The surface that the binder covered on its target, a Ryr domain-containing protein (named for the ryanodine receptor) from Bacteroidota, was built mostly from helices, with contributions from loops and short strands. Leucines, methionines and aromatic rings lay among acidic, basic and neutral polar side chains. The binder was a 69-residue miniprotein with four helices.

Target sequence: MLNPEETEAQFEQRWWELMNQMRERFGKKPDLNALLLLIGVQELGQGAGPFTKEQKQDLMHIATCRLFSLSGYYEQEFVDEDGWPHYKLIRPVPFSNLKEQERMLKWHMLEYFDAFLREEE

Starting binder: PPSFSRFAPEDLELFYSILKRLNGLSDDEEIDFDKLFSSENGDQFDDLDKIIAEASKKGISVISALLFN

Computed backbone of the complex, before any changes:
């Protein structure tokens, strides 16, 4: 479940602020597909590519697993011979509708990026 | 040449479900990855490739390159 003390307005403000920070650096607001790829590249940690279409799909999957691992839905199981992390589903992710699914994804992205921001202090 | 995902299809089910919803697809529809990643519909991905390359050249994390100058 998401943070029960956070109002919808507070959540949307956090998301807007993150997107605005990226827009200032990136030149435009990234969509969620782009963010998934970016997180996957970060988690793989193997540099700039180039990546094939199949590899981009796998990177976005890794990102999904990594994000939901922050709430214990996934755990990293092993890293394969090529350095790619593999995750195991620990318990089902509770989705009740499309709006809640997108909100859960955004919330996990906020938590993921907040860790980097806290390190910068 | 075509390559296979390194992940088993059953491991990808949540990812596909999320991706379909992000792109306005029903569960019955298939994701068109060629369209998703094409420059015509995927300008974001071309720009991301540049940011990823920049981070690699500077020896910093991709997230730092995205969030900080």
């Amino acid at each position: 479940m998401l943070n029960p003390e956070e109002t919808e307005a507070q959540f949307e403000q956090r998301w807007w602020e993150l997107m605005n920070q990226m827009r200032e650096r990136f030149g435009k607001k990234p969509d969620l597909n782009a963010l998934l790829l970016l997180i996957g590249v970060q988690e793989l940690g193997q540099g700039a590519g180039p990546f094939t279409k199949e590899q981009k799909q796998d990177l976005m999957h890794i990102a999904t697993c990594r994000l939901f691992s922050l709430s214990g839905y996934y755990e990293q199981e092993f890293v394969d011979e090529d350095g790619w992390p593999h995750y195991k589903l620990i318990r089902p992710v509770p989705f009740s509708n499309l709006k809640e699914q997108e909100r859960m994804l955004k919330w996990h992205m906020l938590e993921y990026f907040d860790a980097f921001l806290r390190e910068e202090e | 040449p075509p390559s296979f995902s390194r992940f088993a299809p059953e491991d990808l089910e949540l990812f596909y479900s999320i991706l379909k919803r992000l792109n306005g697809l029903s569960d019955d529809e298939e994701i068109d990855f060629d369209k998703l990643f094409s420059s015509e519909n995927g300008d974001q991905f071309d720009d991301l490739d540049k940011i990823i390359a920049e981070a690699s050249k500077k020896g910093i994390s991709v997230i730092s390159a995205l969030l900080f100058n």

All structures and outcomes here were computed, and no affinity was measured. Each step introduced one or more mutations into the parent, the best binder up to that point, and was judged against it.

## Step 1: Position 7

Lysine in place of Phe7 was predicted to be harmless, though no better, and was not kept. From the binder's opening loop, the ring had rested against target Asp58, His61, Ile62 and His86. Lysine retained only His61, which suggested that the broader aromatic contact was dispensable.

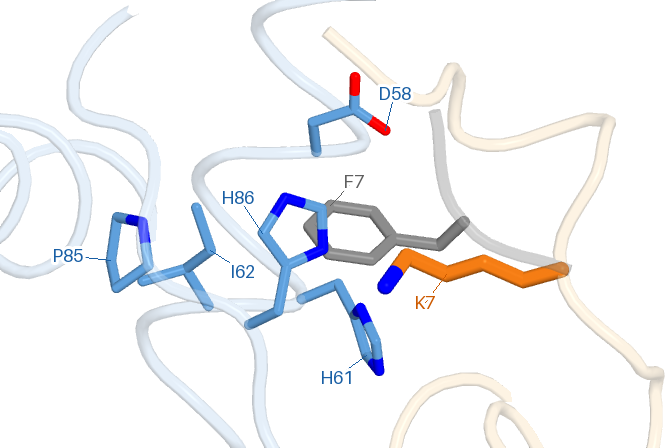
Lysine (orange) in place of Phe7 (gray), with target Asp58, His61, Ile62 and His86 in blue. Each close-up shows one of several predicted models, with close polar atoms joined by dashes; the description keeps to bonds found in a majority of the models.

## Step 2: Positions 6, 48 and 63

With methionine in place of Arg6, lysine in place of Leu48 and threonine in place of Ile63, the design scored far below the parent. Arg6 had paired with target Asp80 and Asp82, while Leu48 and Ile63 had covered largely nonpolar patches. Lost salt bridges and added polarity were both plausible causes, but the mutant could not be placed reliably on the target.

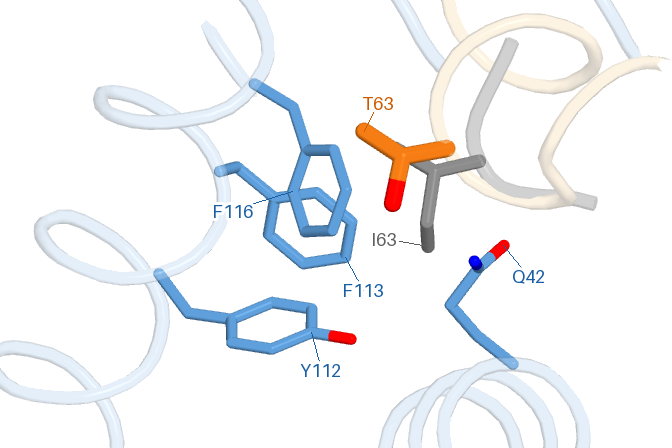
Threonine in place of Ile63, with target Gln42, Tyr112, Phe113 and Phe116.

## Step 3: Position 63

Leucine in place of Ile63 was predicted to bind better and was carried forward. This fourth-helix residue kept its backbone hydrogen bond to target Gln42 and its contacts with Phe113 and Phe116, while exchanging Tyr112 for Leu38. Moving the branch point outward may have fitted the same nonpolar volume more comfortably.

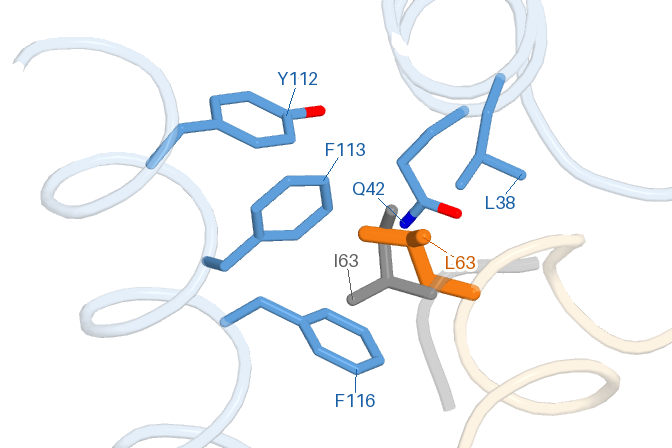
Leucine in place of Ile63, with target Leu38, Gln42, Tyr112, Phe113 and Phe116.

## Step 4: Position 47

Arginine in place of Asp47, in the third helix, scored above the parent and was kept. In that parent, aspartate only grazed target Phe26 and Lys28. Arginine lay along Phe26, Gly27 and Lys28 and hydrogen-bonded to the Phe26 backbone. Its reach and its ability to donate hydrogen bonds apparently outweighed the nearby positive charge of the lysine.

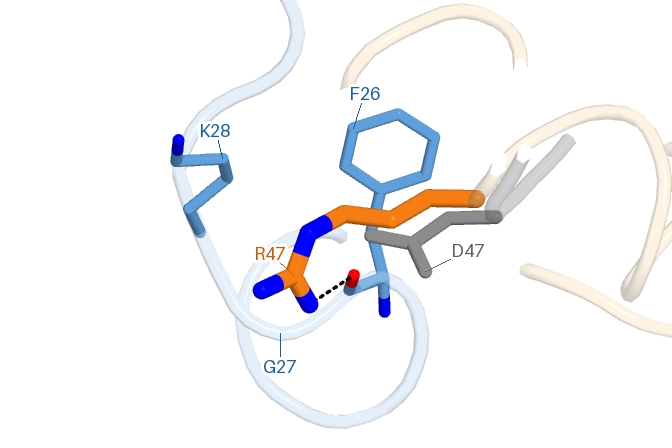
Arginine in place of Asp47, with target Phe26, Gly27 and Lys28.

## Step 5: Positions 4, 7 and 65

Asparagine in place of Phe4, with tyrosine in place of both Phe7 and Ala65, scored level with the parent, which was retained. Asn4 settled against target Glu54, Tyr7 added a hydrogen bond to the backbone of target Pro85, and Tyr65 engaged target Arg25. Such polar contacts may repay little more than the cost of displacing water.

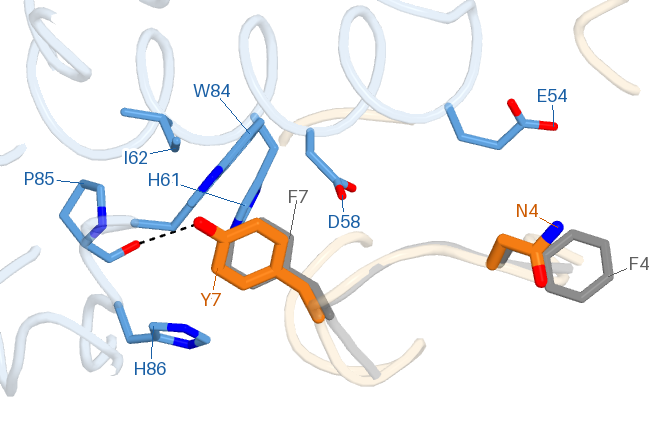
Tyrosine in place of Phe7 and asparagine in place of Phe4, with target Glu54, His61 and Pro85.

## Step 6: Positions 23, 37 and 45

Threonine in place of Asn23, glutamate in place of Phe37 and methionine in place of Phe45 were together predicted to be very harmful. Position 23 lost its hydrogen bond to target Asn33. Phe37 had spanned target Lys53, Lys56, Gln57 and Met60, whereas glutamate scarcely reached Lys53, and Met45 gave up target Leu37. With three helices affected at once, the blame could not be divided.

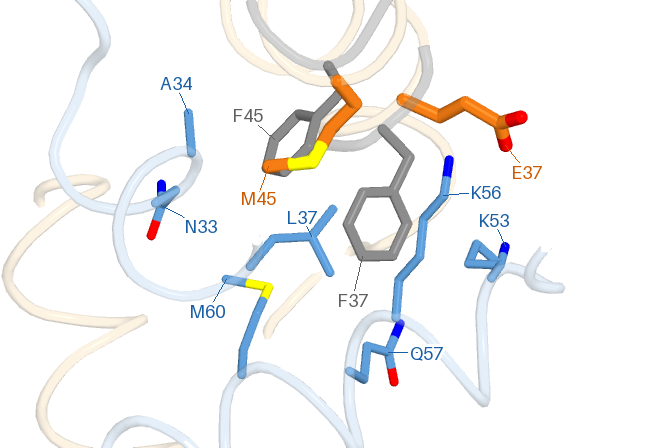
Methionine in place of Phe45 and glutamate in place of Phe37, with target Asn33, Leu37, Lys53 and Met60.

## Step 7: Positions 37, 62 and 66

A design with glutamate in place of Phe37, phenylalanine in place of Val62 and methionine in place of Leu66 was predicted to bind worse. Glu37 formed a salt bridge with target Lys56 but lacked the ring's broad contact. Phe62 lost target Leu38, while Met66 preserved most of leucine's partners. The new charge pair seemingly could not offset the lost packing.

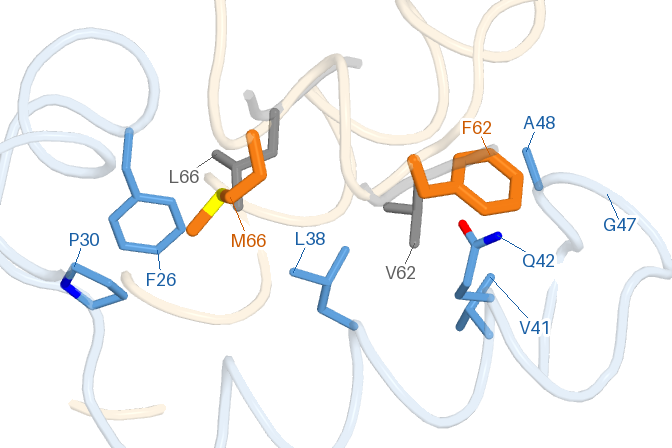
Methionine in place of Leu66 and phenylalanine in place of Val62, with target Phe26, Leu38 and Val41.

## Step 8: Position 22

Arginine in place of Leu22 scored below the parent. This first-helix leucine had touched target Leu32 and Leu105. Arginine kept only Leu32, and the neighboring binder Asn23 lost its hydrogen bond to target Asn33. A charged group was probably a poor match for these two leucines.

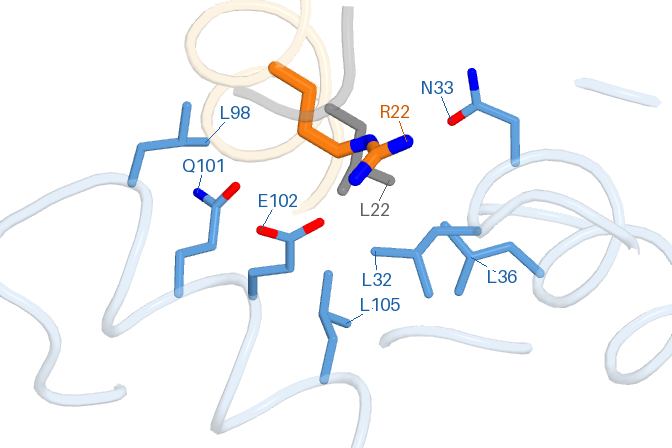
Arginine in place of Leu22, with target Leu32, Asn33 and Leu105.

## Step 9: Position 45

Serine in place of Phe45 was predicted to be harmful. The ring had extended from the third helix to target Asn33 and Leu37, whereas serine made no lasting contact, and binder Phe37 and Gln44 also lost some packing. The ring's bulk appeared both to cover the target and to support nearby contacts.

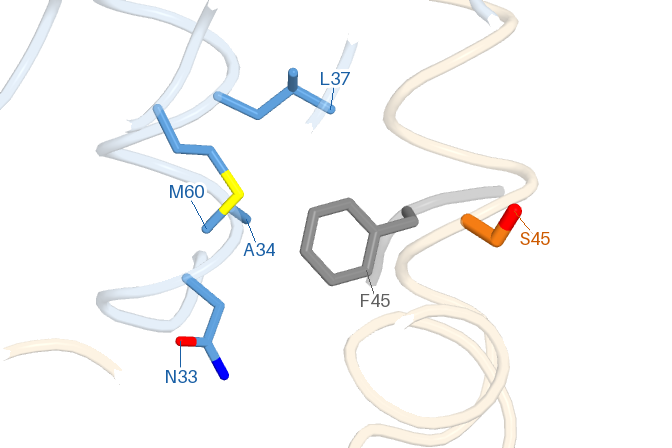
Serine in place of Phe45, with target Asn33, Ala34, Leu37 and Met60.

## Step 10: Position 18

Valine in place of Ile18 left predicted binding about the same and was not adopted. Isoleucine, in the first helix, had leaned on target Phe68, which the shorter valine merely brushed. Close packing there seemed to contribute little.

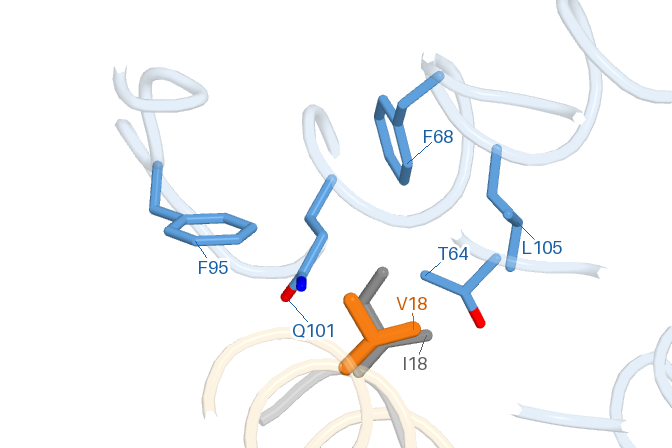
Valine in place of Ile18, with target Thr64, Phe68, Gln101 and Leu105.

## Step 11: Positions 21, 51 and 56

Methionine in place of Arg21, with alanine in place of both Ile51 and Ser56, was predicted to be harmless, and the parent stood. Met21 kept target Leu98 and added Gln101 and Glu102. Ala51 lost target Phe26, and position 56 traded a hydrogen bond to the backbone of target Gly47 for contact with target Ala48. These changes may have been minor, or may have canceled.

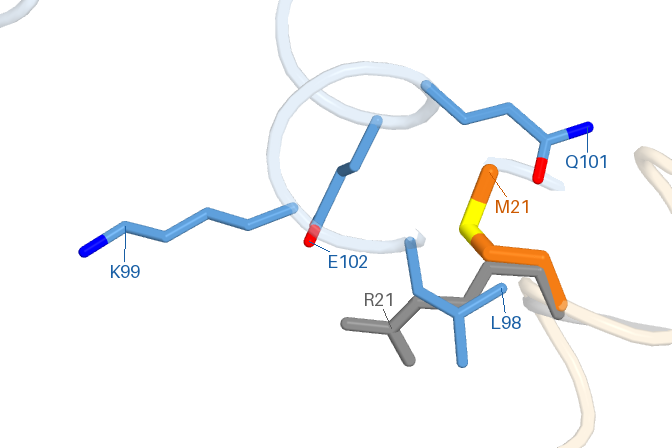
Methionine in place of Arg21, with target Leu98, Gln101 and Glu102.

## Step 12: Position 33

Tryptophan in place of Phe33 scored on a par with the parent and was set aside. Either ring, projecting from the second helix, lay against target Gln57, and the larger one found no additional partner.

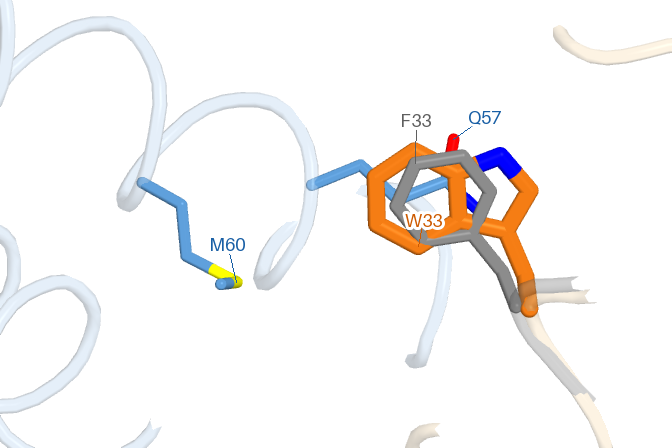
Tryptophan in place of Phe33, with target Gln57 and Met60.

## Step 13: Position 7 revisited

Tyrosine in place of Phe7, now alone, was predicted to be neutral and was not kept. It preserved the ring's contacts and again hydrogen-bonded to the backbone of target Pro85. As with lysine, the position seemed tolerant, since neither removing contacts nor adding one had mattered much.

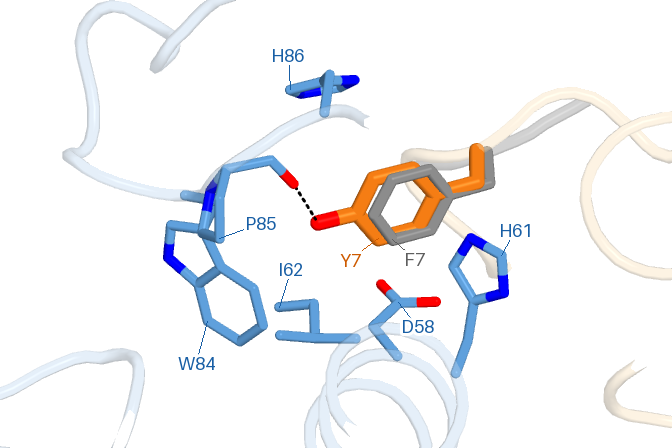
Tyrosine in place of Phe7, with target Asp58, His61, Pro85 and His86.

## Step 14: Position 19

With glutamine in place of Leu19, the design was predicted to bind worse. Leucine had only skimmed target Asn33 and Met60. Glutamine hydrogen-bonded to Asn33, but binder Asn23 lost its own bond to that residue, and binder Phe15 and Leu22 lost packing. The leucine may have helped to seat the first helix despite making little direct contact.

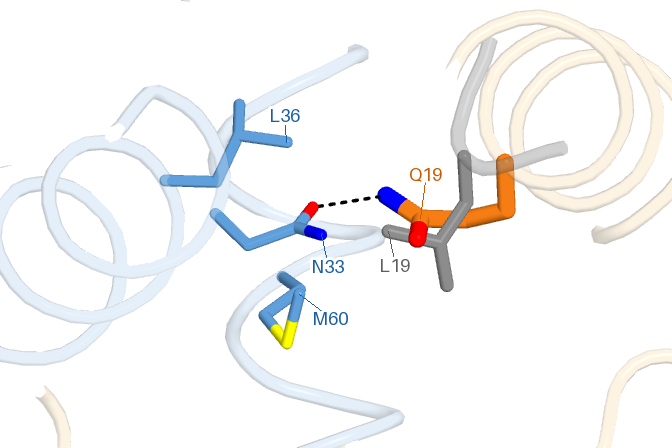
Glutamine in place of Leu19, with target Asn33, Leu36 and Met60.

## Step 15: Position 65

Tyrosine in place of Ala65 scored about even with the parent, which stayed unchanged. Alanine had hardly met target Arg25, while tyrosine lay against it and hydrogen-bonded to it through the binder backbone. Losses elsewhere, including the contact of binder Leu66 with target Met22, may have offset any gain.

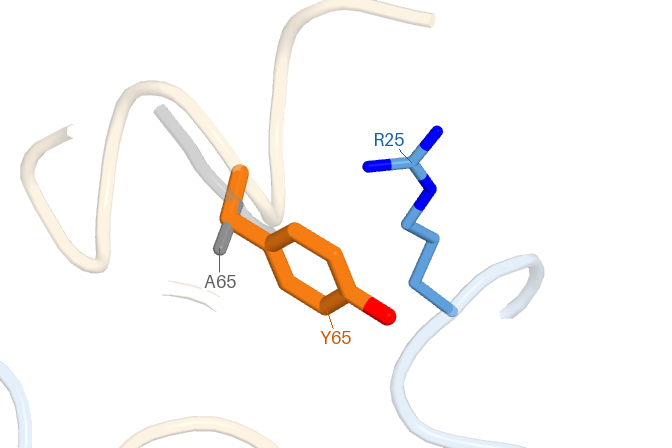
Tyrosine in place of Ala65, with target Arg25.

## Step 16: Positions 49, 65 and 66

Glutamine in place of Asp49, glycine in place of Ala65 and tyrosine in place of Leu66 together scored far below the parent. The salt bridge from Asp49 to target Lys56 disappeared. Leu66 had nestled among target Met22, Arg25, Phe26 and Leu38, but tyrosine made only glancing contact with Arg25. Glycine may also have loosened the fourth helix, so any of the three could have contributed.

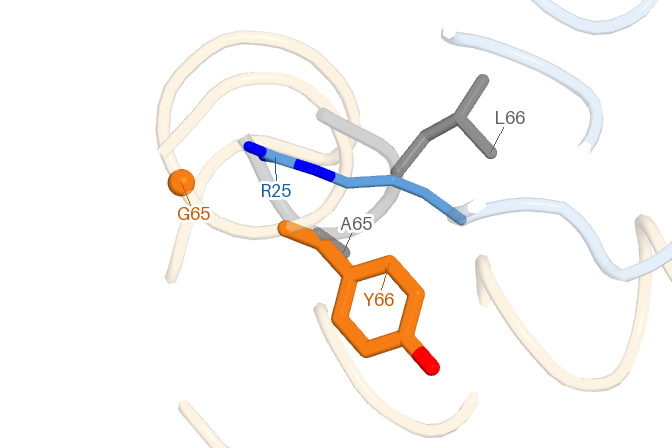
Tyrosine in place of Leu66 and glycine in place of Ala65, with target Arg25 and the old binder overlaid on the new pose.

## Step 17: Positions 4, 12 and 48

Asparagine in place of Phe4, lysine in place of Leu12 and alanine in place of Leu48 were jointly predicted to be helpful, and all entered the parent. Asn4 met target Glu54, and Lys12 kept target His61 while forming a salt bridge with Asp58. Binder Ala48 retained target Leu38 but lost Phe26, Ala34 and Leu37, as binder Ile51 gained target Arg25 and Leu38. A better match to the acidic patch, together with repacking, could explain the gain, although no mutation was tested alone.

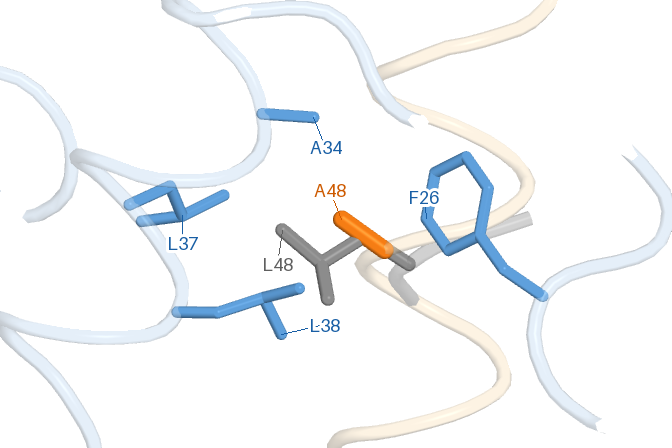
Alanine in place of Leu48, with target Phe26, Ala34, Leu37 and Leu38.

## Step 18: Positions 7, 44 and 47

The design with leucine in place of Phe7, asparagine in place of Gln44 and isoleucine in place of Arg47 was predicted to bind far worse. Leu7 lost target Ile62 and His86. The shorter Asn44 lost the hydrogen bonds to the backbone of target Lys29 and Asp31, and Ile47 touched target Phe26 without bonding to its backbone. Given the earlier tolerance at position 7, the missing hydrogen bonds were the likelier cause.

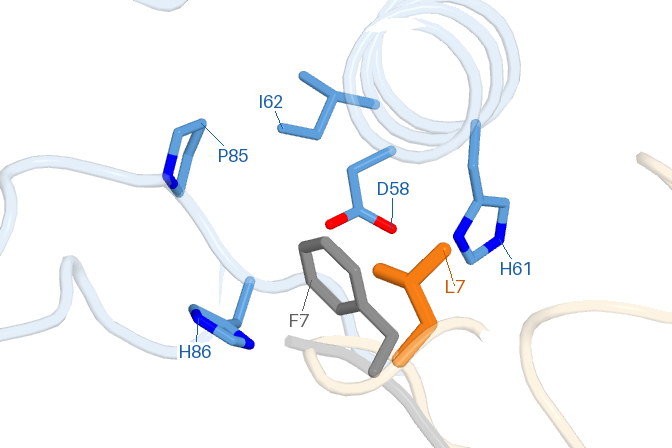
Leucine in place of Phe7, with target Asp58, His61, Ile62 and His86.

## Step 19: Positions 43, 62 and 66

Alanine in place of Asp43, isoleucine in place of Val62 and asparagine in place of Leu66 were predicted to be very harmful as a set. Position 43 lost its salt bridge to target Lys28, Ile62 lost target Val41, and Asn66 made no stable contact where leucine had covered target Met22, Phe26 and Leu38. A small amide probably suited that nonpolar patch poorly, though its effect was not isolated.

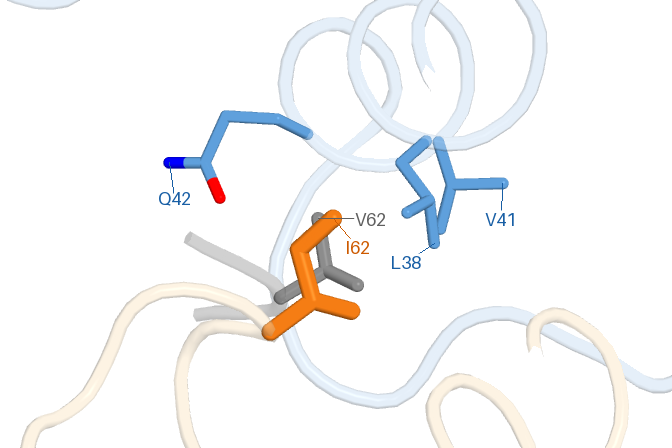
Isoleucine in place of Val62, with target Leu38, Val41 and Gln42.

## What the predictions favored

The best design came from step 17 and scored far above the start, with a confidently predicted interface. It carried asparagine in place of Phe4, lysine in place of Leu12, arginine in place of Asp47, alanine in place of Leu48 and leucine in place of Ile63.

Final binder: PPSNSRFAPEDKELFYSILKRLNGLSDDEEIDFDKLFSSENGDQFDRADKIIAEASKKGISVLSALLFN

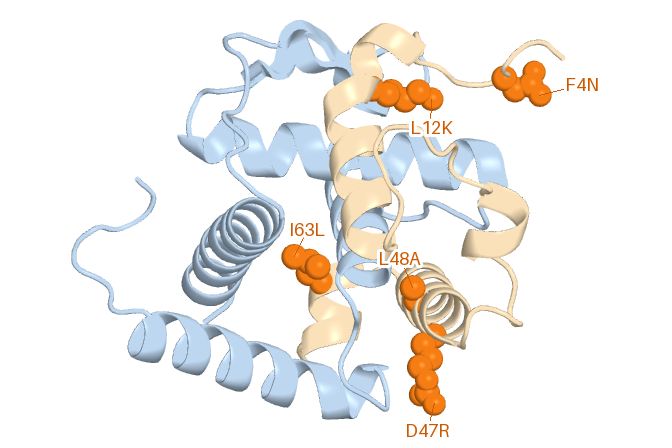
The final complex, with the target in pale blue, the binder in pale orange and the side chains that differ from the start as orange spheres.

Single mutations gave the clearest guidance. The predictions favored leucine at binder positions 19, 22 and 63, a large nonpolar side chain such as phenylalanine at 45, and arginine at 47 to reach the backbone of target Phe26.

Combined mutations pointed, less certainly, to an aromatic ring at binder position 37 and to valine at 62 and leucine at 66 against the patch around target Leu38. They also favored glutamine at 44 for the target's loop backbone, and complementary charges at 12, 43 and 49, facing target Asp58, Lys28 and Lys56 respectively. Binder positions 7, 18, 33 and 65 tolerated some change, and 48 accepted alanine alongside other mutations.

Larger side chains at positions 7, 33 and 65 brought no predicted benefit. The predictions argued chiefly against giving up hydrogen bonds to the target's backbone between Phe26 and Asp31, and against putting polar or charged groups at the binder's nonpolar positions 19, 22 and 45, and probably 37 and 66, even when the replacement made a new hydrogen bond or salt bridge.